# Side-chain replacements in a minibinder against polyprenyl synthetase

The target is a polyprenyl synthetase from Actinomycetes.

Target sequence: MHGQIAETVGPRDQDPVAHYLGVIAEKTGSLISTSVRFGGMFGGATPEHIEALGGYGETIGVAFQLSDDLLDIASDSAQSGKTPGTDLREGVPTLPVLYALSSDDADAASTRLHEILSAGPVTDDALHAEALGLLRESPALKRARETVRMYAEDARSRLAPLPDGAPKQALESLCDFIADRTN

Starting binder sequence: SREERDIRIAREVKKNIKAVRDKPGVSLELKKAAVIMNIVLFPRESMDEEQQKRFDELLLKIANAKNMEEFKKAVREFEDFIIEFVKKLQ

In silico complex, binder last:
């Protein structure tokens, strides 16, 4: 008899949303922080401006990646022209899935969704269609949309110290784009 | 000097936006963010009115690019603008 004892508990294992967000931040962070911090050291940019741009870049990088992950679940194949739910088939746990797995909801839809997602990659076509439908109607997707909006607003707020003008307005418009695409 | 500082900033911006332009596996929107963040550091106060107008025009081309082809073309046009800006300071 194997594997009936509770798994080893470690700090990383107990907060999969924080881990997922950390991975995204690492993926996006080196491009942004190298481009901003080094360039600003030699110009009219103050340390305050460099810090603001660094924070913006990290936050908006996470927001863009989160919004891409949501669109994989939320997009209709007729609208996008792409097969939805690719991350489910690959077993890549993204924010809506992580919220669904951490949910305390006990209703039949939430219980069934948790059962399908807990079994690993959703490669069976029937189970994939069922999981996708359940996710699209779930509070987990709504919660994920709220998280994306929070990151977009946080990114916008980090631009406050920068001087007004066309470049700042362009950075703000990227925040608007994220908010609009995740509605 | 101010001119030497402006030239160093301009060359660093050019290097960085080229690196972003050519980086594989990065979404159009994240590339736009990275490029524009570098452009916001450019010494706009050292430009005359004609240069400022062209700067703003090129910034809008980058921000409004609808696909990677348009984006890369707009970034190359901005690189050319930087080359001319540096020439006028030398």
């Amino acid at each position: 008899m194997h594997g009936q004892i509770a798994e080893t508990v470690g700090p990383r294992d107990q907060d999969p949303v924080a881990h997922y967000l950390g991975v995204i931040a690492e993926k996006t962070g080196s491009l942004i922080s190298t481009s901003v911090r080094f360039g600003g050291m030699f110009g009219g940019a103050t340390p305050e401006h460099i810090e603001a741009l660094g924070g913006y870049g990290e936050t908006i990088g996470v927001a863009f990646q989160l919004s891409d992950d949501l669109l994989d679940i939320a997009s209709d194949s007729a609208q996008s022209g792409k097969t939805p739910g690719t991350d489910l088939r690959e077993g890549v746990p993204t924010l809506p899935v992580l919220y669904a797995l951490s949910s305390d909801d006990a209703d039949a839809a939430s219980t069934r969704l948790h059962e399908i997602l807990s079994a690993g990659p959703v490669t069976d076509d029937a189970l994939h269609a069922e999981a996708l439908g359940l996710l699209r109607e779930s509070p987990a997707l709504k919660r994920a949309r709220e998280t994306v909006r929070m990151y977009a607003e946080d990114a916008r707020s980090r631009l406050a110290p920068l001087p007004d003008g066309a470049p700042k307005q362009a950075l703000e418009s990227l925040c608007d784009f994220i908010a609009d695409r995740t509605n | 000097s101010r001119e030497e500082r402006d030239i160093r900033i301009a060359r660093e911006v050019k290097k960085n936006i080229k690196a972003v332009r050519d980086k594989p596996g990065v979404s159009l929107e994240l590339k736009k963010a990275a490029v524009i963040m570098n452009i916001v550091l450019f010494p706009r106060e050292s430009m005359d009115e004609e240069q400022q107008k062209r700067f703003d025009e090129l910034l809008l081309k980058i921000a409004n690019a609808k696909n990677m082809e348009e984006f890369k073309k707009a970034v190359r046009e901005f690189e050319d603008f930087i080359i001319e800006f540096v020439k006028k300071l030398q």

All structures and binding outcomes described here are computational predictions, and none has been measured in an assay.

## Contacts near target Ser35 and Phe42

The first candidate carries A34L, and it likely ranks alongside the starting design as a binder. Ala34, in binder helix 2, only grazes target Ile32, whereas the longer leucine rests against target Leu31 and Ser35. Elsewhere, binder Ile9 loses contact with target Phe42. The exchange brings no net advantage, so the starting sequence remains the working design, the one on which further replacements are made.

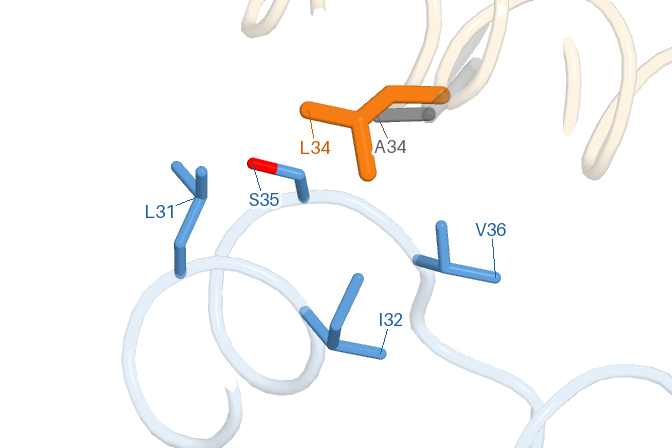
A34L beside target Leu31, Ile32 and Ser35, with the old side chain in gray, the new one in orange and target residues in blue. In every panel, a dashed line is a polar contact in that particular model; the description keeps to bonds found in a majority of the models.

The predicted effect of I9V on binding is essentially null. Shortening this helix 1 side chain by one carbon removes its packing against target Phe42 and leaves it without a stable partner on the target. That contact therefore seems to contribute little. The working design keeps Ile9.

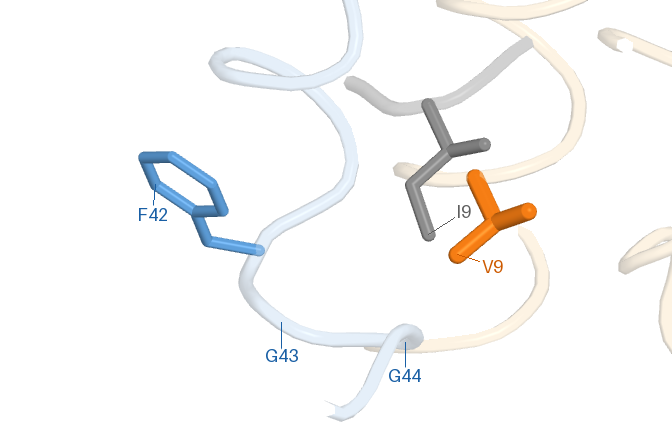
I9V with target Phe42, Gly43 and Gly44.

N38K gives a binder that is likely on par with the working design. Asn38, in helix 2, hydrogen-bonds to the backbone of target Ser35, while lysine simply lies against that residue. In binder helix 3, Asp56 takes over from Leu59 in contacting target Ala166, and Phe55 parts from target Pro167. The hydrogen bond appears dispensable, but lysine offers no gain and is not retained.

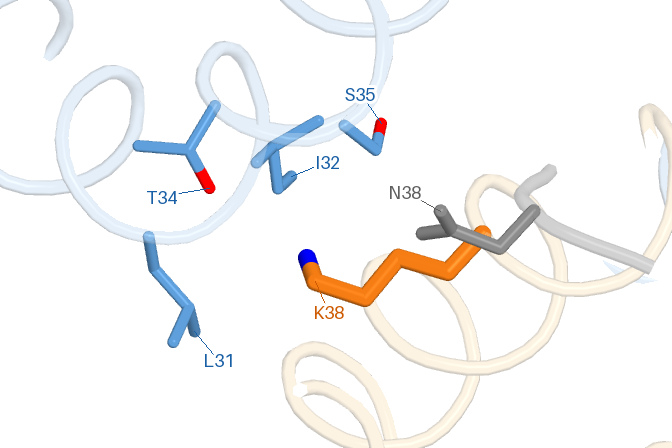
N38K with target Leu31, Ile32, Thr34 and Ser35.

Relative to the working design, N38H/V40L is predicted to make a poorer binder. His38 packs against and hydrogen-bonds to target Ser35, replacing the asparagine's bond to the backbone. At the end of helix 2, Leu40 keeps the valine's contacts with target Leu53 and Pro167 and adds Leu171, but binder Ile9 and Phe55 lose target Phe42 and Pro167, respectively. Leucine may be too bulky here, although the pair does not reveal which replacement is responsible. Both are dropped.

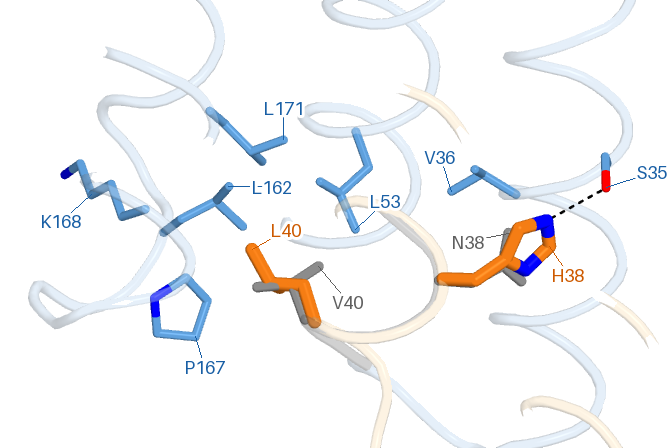
N38H/V40L with target Ser35, Leu53, Pro167 and Leu171.

## Helix 2 and the neighboring end of helix 1

With E29F/I36H, the binder likely ranks far above the working design. Near the start of helix 2, Glu29 lies against target Phe64 and Phe177, placing a charge on a nonpolar surface. Phe29 keeps those neighbors and also reaches target Ile60, Leu174 and Ile178. Further along the helix, His36 meets target Ala170 and Leu171 just as isoleucine does. Binder Ser27 and Val40 gain target Phe64 and Leu162, respectively, while binder Ile9 and Leu41 lose target Phe42 and Leu53.

A plausible explanation is that the phenyl ring covers the hydrophobic patch without the cost of stripping water from a carboxylate. Neither replacement is tested alone, however, so the credit belongs to the pair. This candidate becomes the working design.

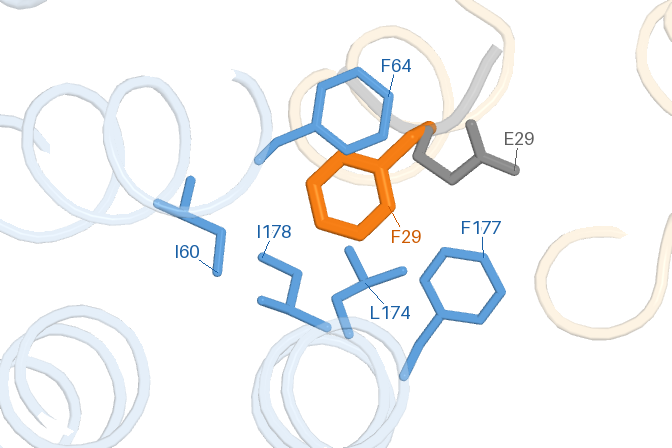
E29F with target Ile60, Phe64, Leu174, Phe177 and Ile178.

The computed effect of N38L on binding is neutral. In the new working design, binder Asn38 rests against target Met41, whereas leucine only brushes target Ser35 and Gly39. Together with the lysine result, this suggests that position 38 bears little of the interaction. Asparagine stays.

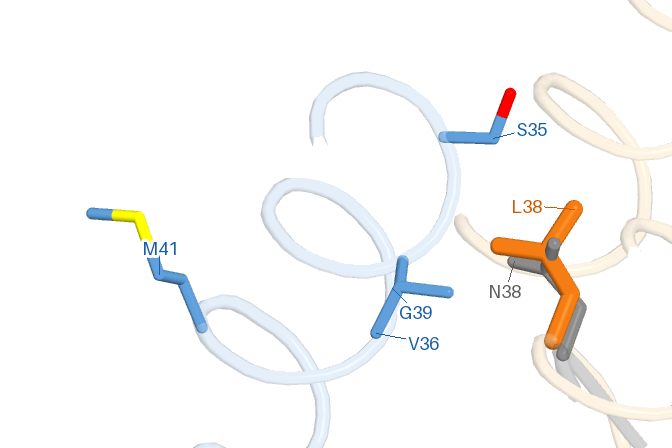
N38L with target Ser35, Gly39 and Met41.

R5I leaves the binder likely level with the working design. Arg5, early in helix 1, makes only glancing contact with target Gly43 and Gly44, and isoleucine settles against Gly43. A glycine offers little surface to bury, which may be why the closer contact brings no benefit. The replacement is not carried forward.

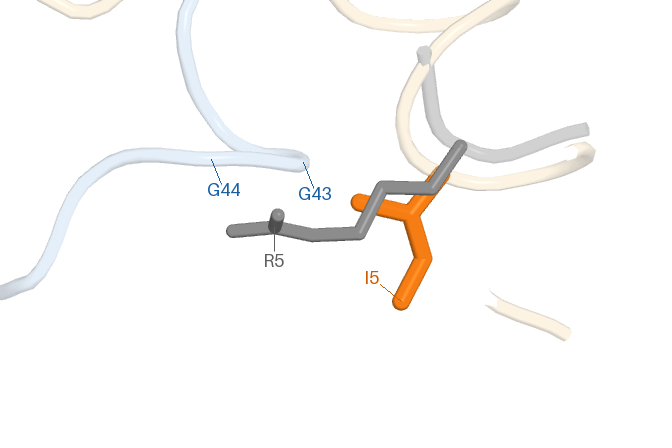
R5I with target Gly43 and Gly44.

Compared with the working design, F29D/V40S is predicted to make a far poorer binder. It removes both the ring that covers the patch around target Phe64 and Phe177 and the valine that sits among target Leu53, Leu162, Pro167 and Lys168. The candidate cannot be placed reliably on the target, so no contacts can be assigned to its Asp29 or Ser40. Short polar side chains presumably deprive helix 2 of hydrophobic anchoring at both ends, though the share of each is unknown. The working design is unchanged.

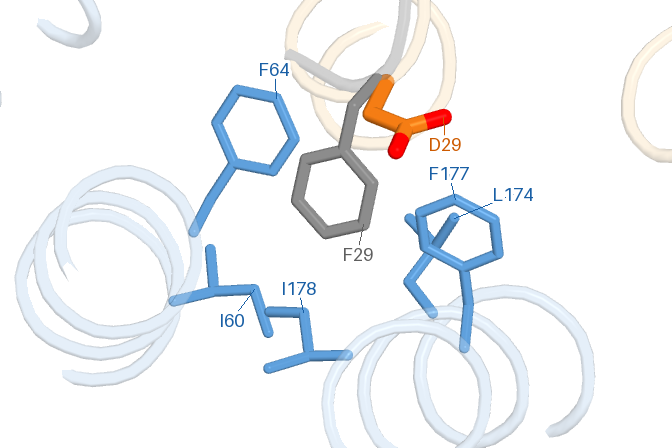
F29D, with the candidate laid onto the earlier design's pose, beside target Ile60, Phe64, Leu174, Phe177 and Ile178.

## The surface around target Pro167

With L59V, the binder likely ranks above the working design. Leucine and valine at this helix 3 position both contact target Ala166 and Pro167, and the only addition is a contact between binder Asp56 and target Ala166. The shorter side chain may let helix 3 sit more snugly against these compact residues. The same Asp56 contact appears with N38K without benefit, however, so the contacts do not fully explain the gain. Val59 joins Phe29 and His36 in the working design.

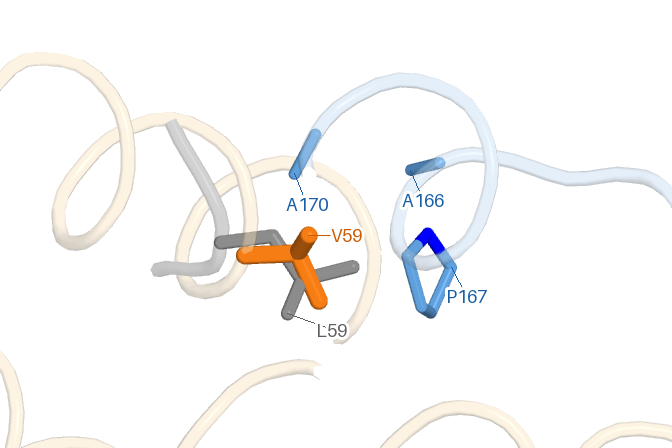
L59V with target Ala166, Pro167 and Ala170.

The predicted effect of N16F/V40Y on binding is unfavorable. In helix 1, Asn16 only skims target Arg37, and Phe16 is similarly marginal beside target Ser35. Tyr40 keeps the valine's contacts with target Leu162 and Pro167 but trades Lys168 and Leu171 for Pro163. Binder Val20, Ile39 and Leu41 lose target Ser35, Pro167 and His49, respectively, while binder Leu60 and Ala63 gain target Ala166 and Ala170.

Such scattered changes suggest that the binder shifts to accommodate a ring too large for the valine's site. That reading agrees with the candidate containing V40L, although a cost from Phe16 cannot be excluded. Neither replacement is kept.

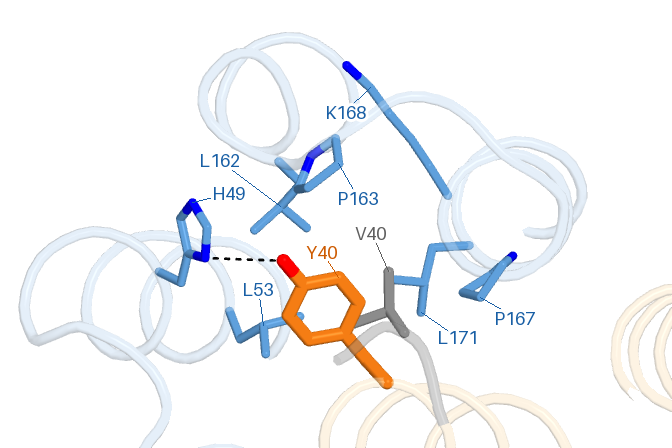
V40Y with target Leu162, Pro163, Pro167, Lys168 and Leu171.

## The flank of helix 1 and the face of helix 2

E12M yields a binder likely on par with the working design. Glu12, in helix 1, hardly reaches target Arg37, whereas methionine lies against target Phe42, which binder Ile9 also regains. As with I9V, contact with this aromatic residue seems to matter little, and Glu12 stays.

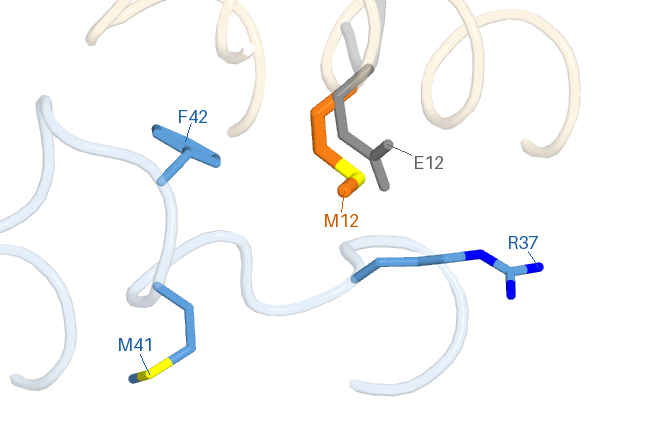
E12M with target Arg37, Met41 and Phe42.

Relative to the working design, M37W is expected to make a poorer binder. Met37 extends from helix 2 to target Val36, Leu53, Tyr56 and Gly57. Tryptophan keeps Val36 and Leu53 and hydrogen-bonds to the Leu53 backbone, but gives up Tyr56 and Gly57. Binder Glu12 also gains target Phe42, and binder Val20 loses target Ser35. Flexible methionine probably follows a contour that the rigid indole cannot, and the hydrogen bond apparently does not compensate. Met37 is retained.

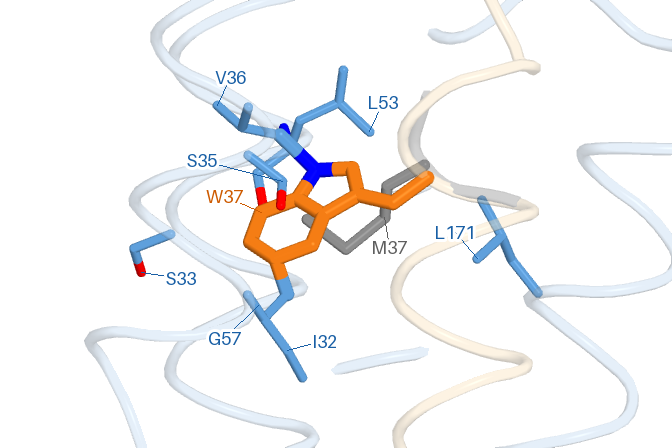
M37W with target Val36, Leu53 and Gly57.

With K32R, the binder likely ranks alongside the working design. Either side chain at this helix 2 position leans on target Leu174, and no other contact changes. Both offer an aliphatic stem ending in a positive charge, which may make them interchangeable here. The working design keeps lysine.

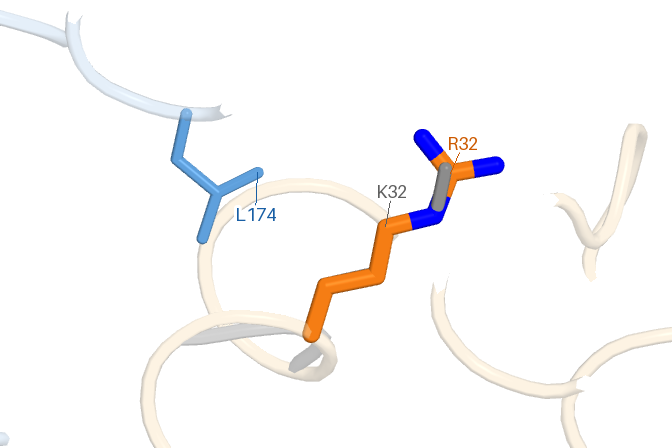
K32R with target Leu174.

The modelled effect of F29W on binding is unfavorable. Tryptophan preserves the phenylalanine's contacts with target Ile60, Phe64 and Ile178 but loses Leu174 and Phe177. Binder Val20 and Val40 also separate from target Ser35 and Leu171, respectively. Because the larger ring engages less of the patch, shape appears to matter here as well as hydrophobicity. Phe29 remains.

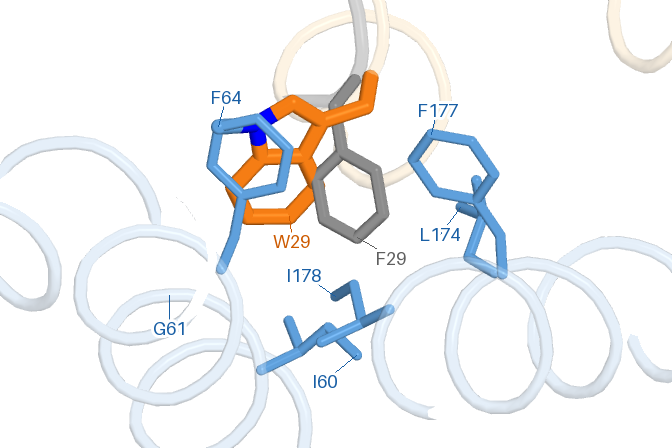
F29W with target Ile60, Phe64, Leu174, Phe177 and Ile178.

K23D/M37Y likely gives a far poorer binder than the working design. Lys23, in the loop before helix 2, lightly touches target Thr34 and Ser35, and aspartate keeps only a faint contact with Thr34. Tyr37 packs against target Leu53 and hydrogen-bonds to the backbone of Leu53 and Gly54, but forfeits the methionine's contacts with Val36, Tyr56 and Gly57. Binder Ser27 also loses target Phe64. As with tryptophan, new hydrogen bonds seem a poor exchange for close packing at position 37, although the charge reversal in the loop may contribute too. Both replacements are dropped.

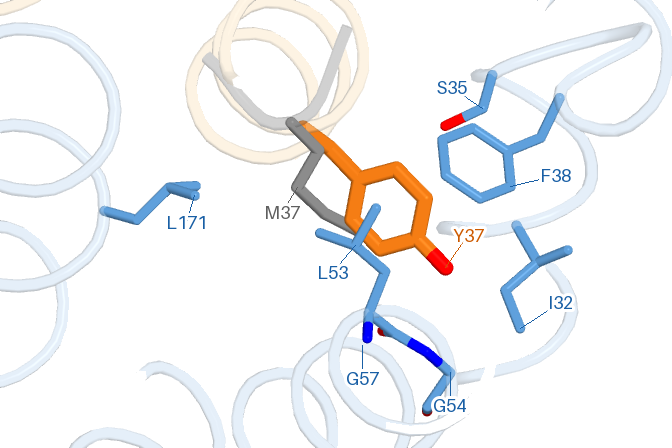
M37Y with target Leu53, Gly54 and Gly57.

Against the working design, N16M is predicted to make an equivalent binder. Methionine exchanges this helix 1 residue's marginal contact with target Arg37 for packing against target Ser35. A small polar partner probably offers little hydrophobic reward, and Asn16 is kept.

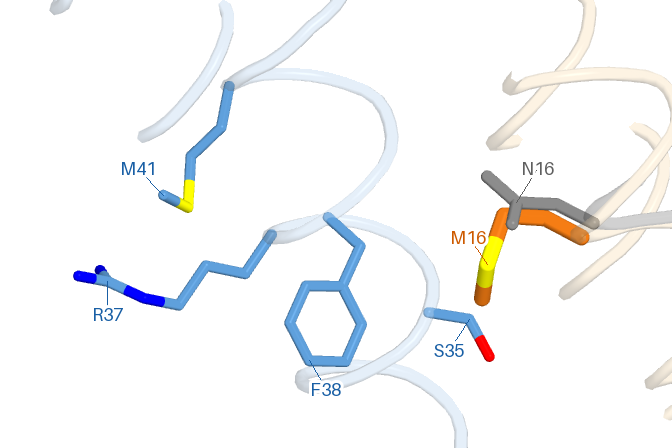
N16M with target Ser35, Arg37, Phe38 and Met41.

With E12Q, the binder likely ranks level with the working design. Glutamate at this position scarcely meets target Arg37, while the neutral glutamine rests on target Phe42, and binder Val20 loses target Ser35. Since both glutamine and methionine are tolerated, the negative charge appears unimportant. The replacement is not adopted.

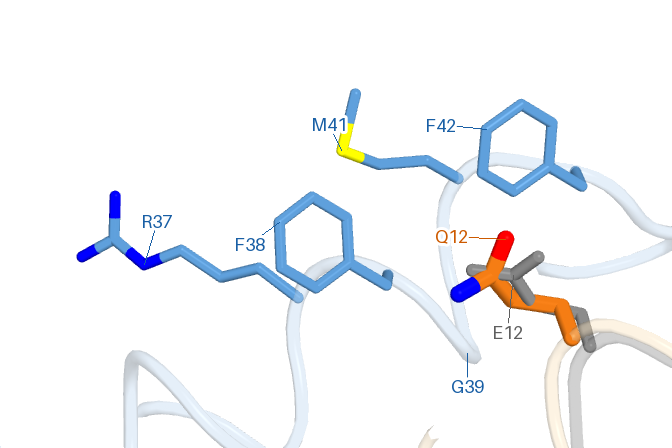
E12Q with target Arg37, Met41 and Phe42.

## The interface as a whole

The best design of the series carries E29F/I36H/L59V. It is predicted to bind far better than the starting design, and its interface is modelled with confidence.

Final binder sequence: SREERDIRIAREVKKNIKAVRDKPGVSLFLKKAAVHMNIVLFPRESMDEEQQKRFDELVLKIANAKNMEEFKKAVREFEDFIIEFVKKLQ

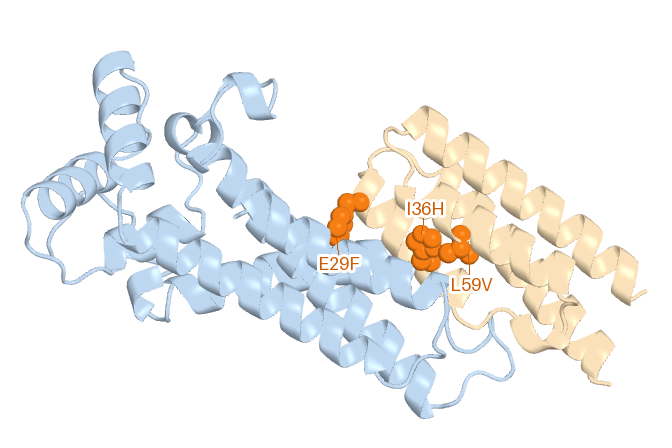
The whole final complex, with the target in pale blue, the binder in pale orange and the side chains of E29F/I36H/L59V as orange spheres.

The predictions favor a largely hydrophobic interface carried by binder helix 2, with side chains closely matched in shape to their sites. Position 29 does best with phenylalanine against target Ile60, Phe64, Leu174, Phe177 and Ile178. Position 37 favors flexible methionine against target Val36, Leu53, Tyr56 and Gly57. Position 40 appears to suit compact valine among target Leu162, Pro167, Lys168 and Leu171, although every alternative there comes paired with another replacement. Binder His36 is accommodated beside target Ala170 and Leu171, but its own contribution is unresolved. On helix 3, position 59 favors valine over leucine against target Ala166 and Pro167.

The same predictions argue against tryptophan at binder positions 29 and 37. With less certainty, because the evidence comes from paired replacements, they also disfavor an acidic residue at 29, tyrosine at 37, and larger or polar residues at 40. Single replacements at binder positions 5, 9, 12, 16, 32, 34 and 38 leave computed binding about the same. Added contacts at these tolerant positions appear to count for less than a close nonpolar fit at positions 29, 37, 40 and 59.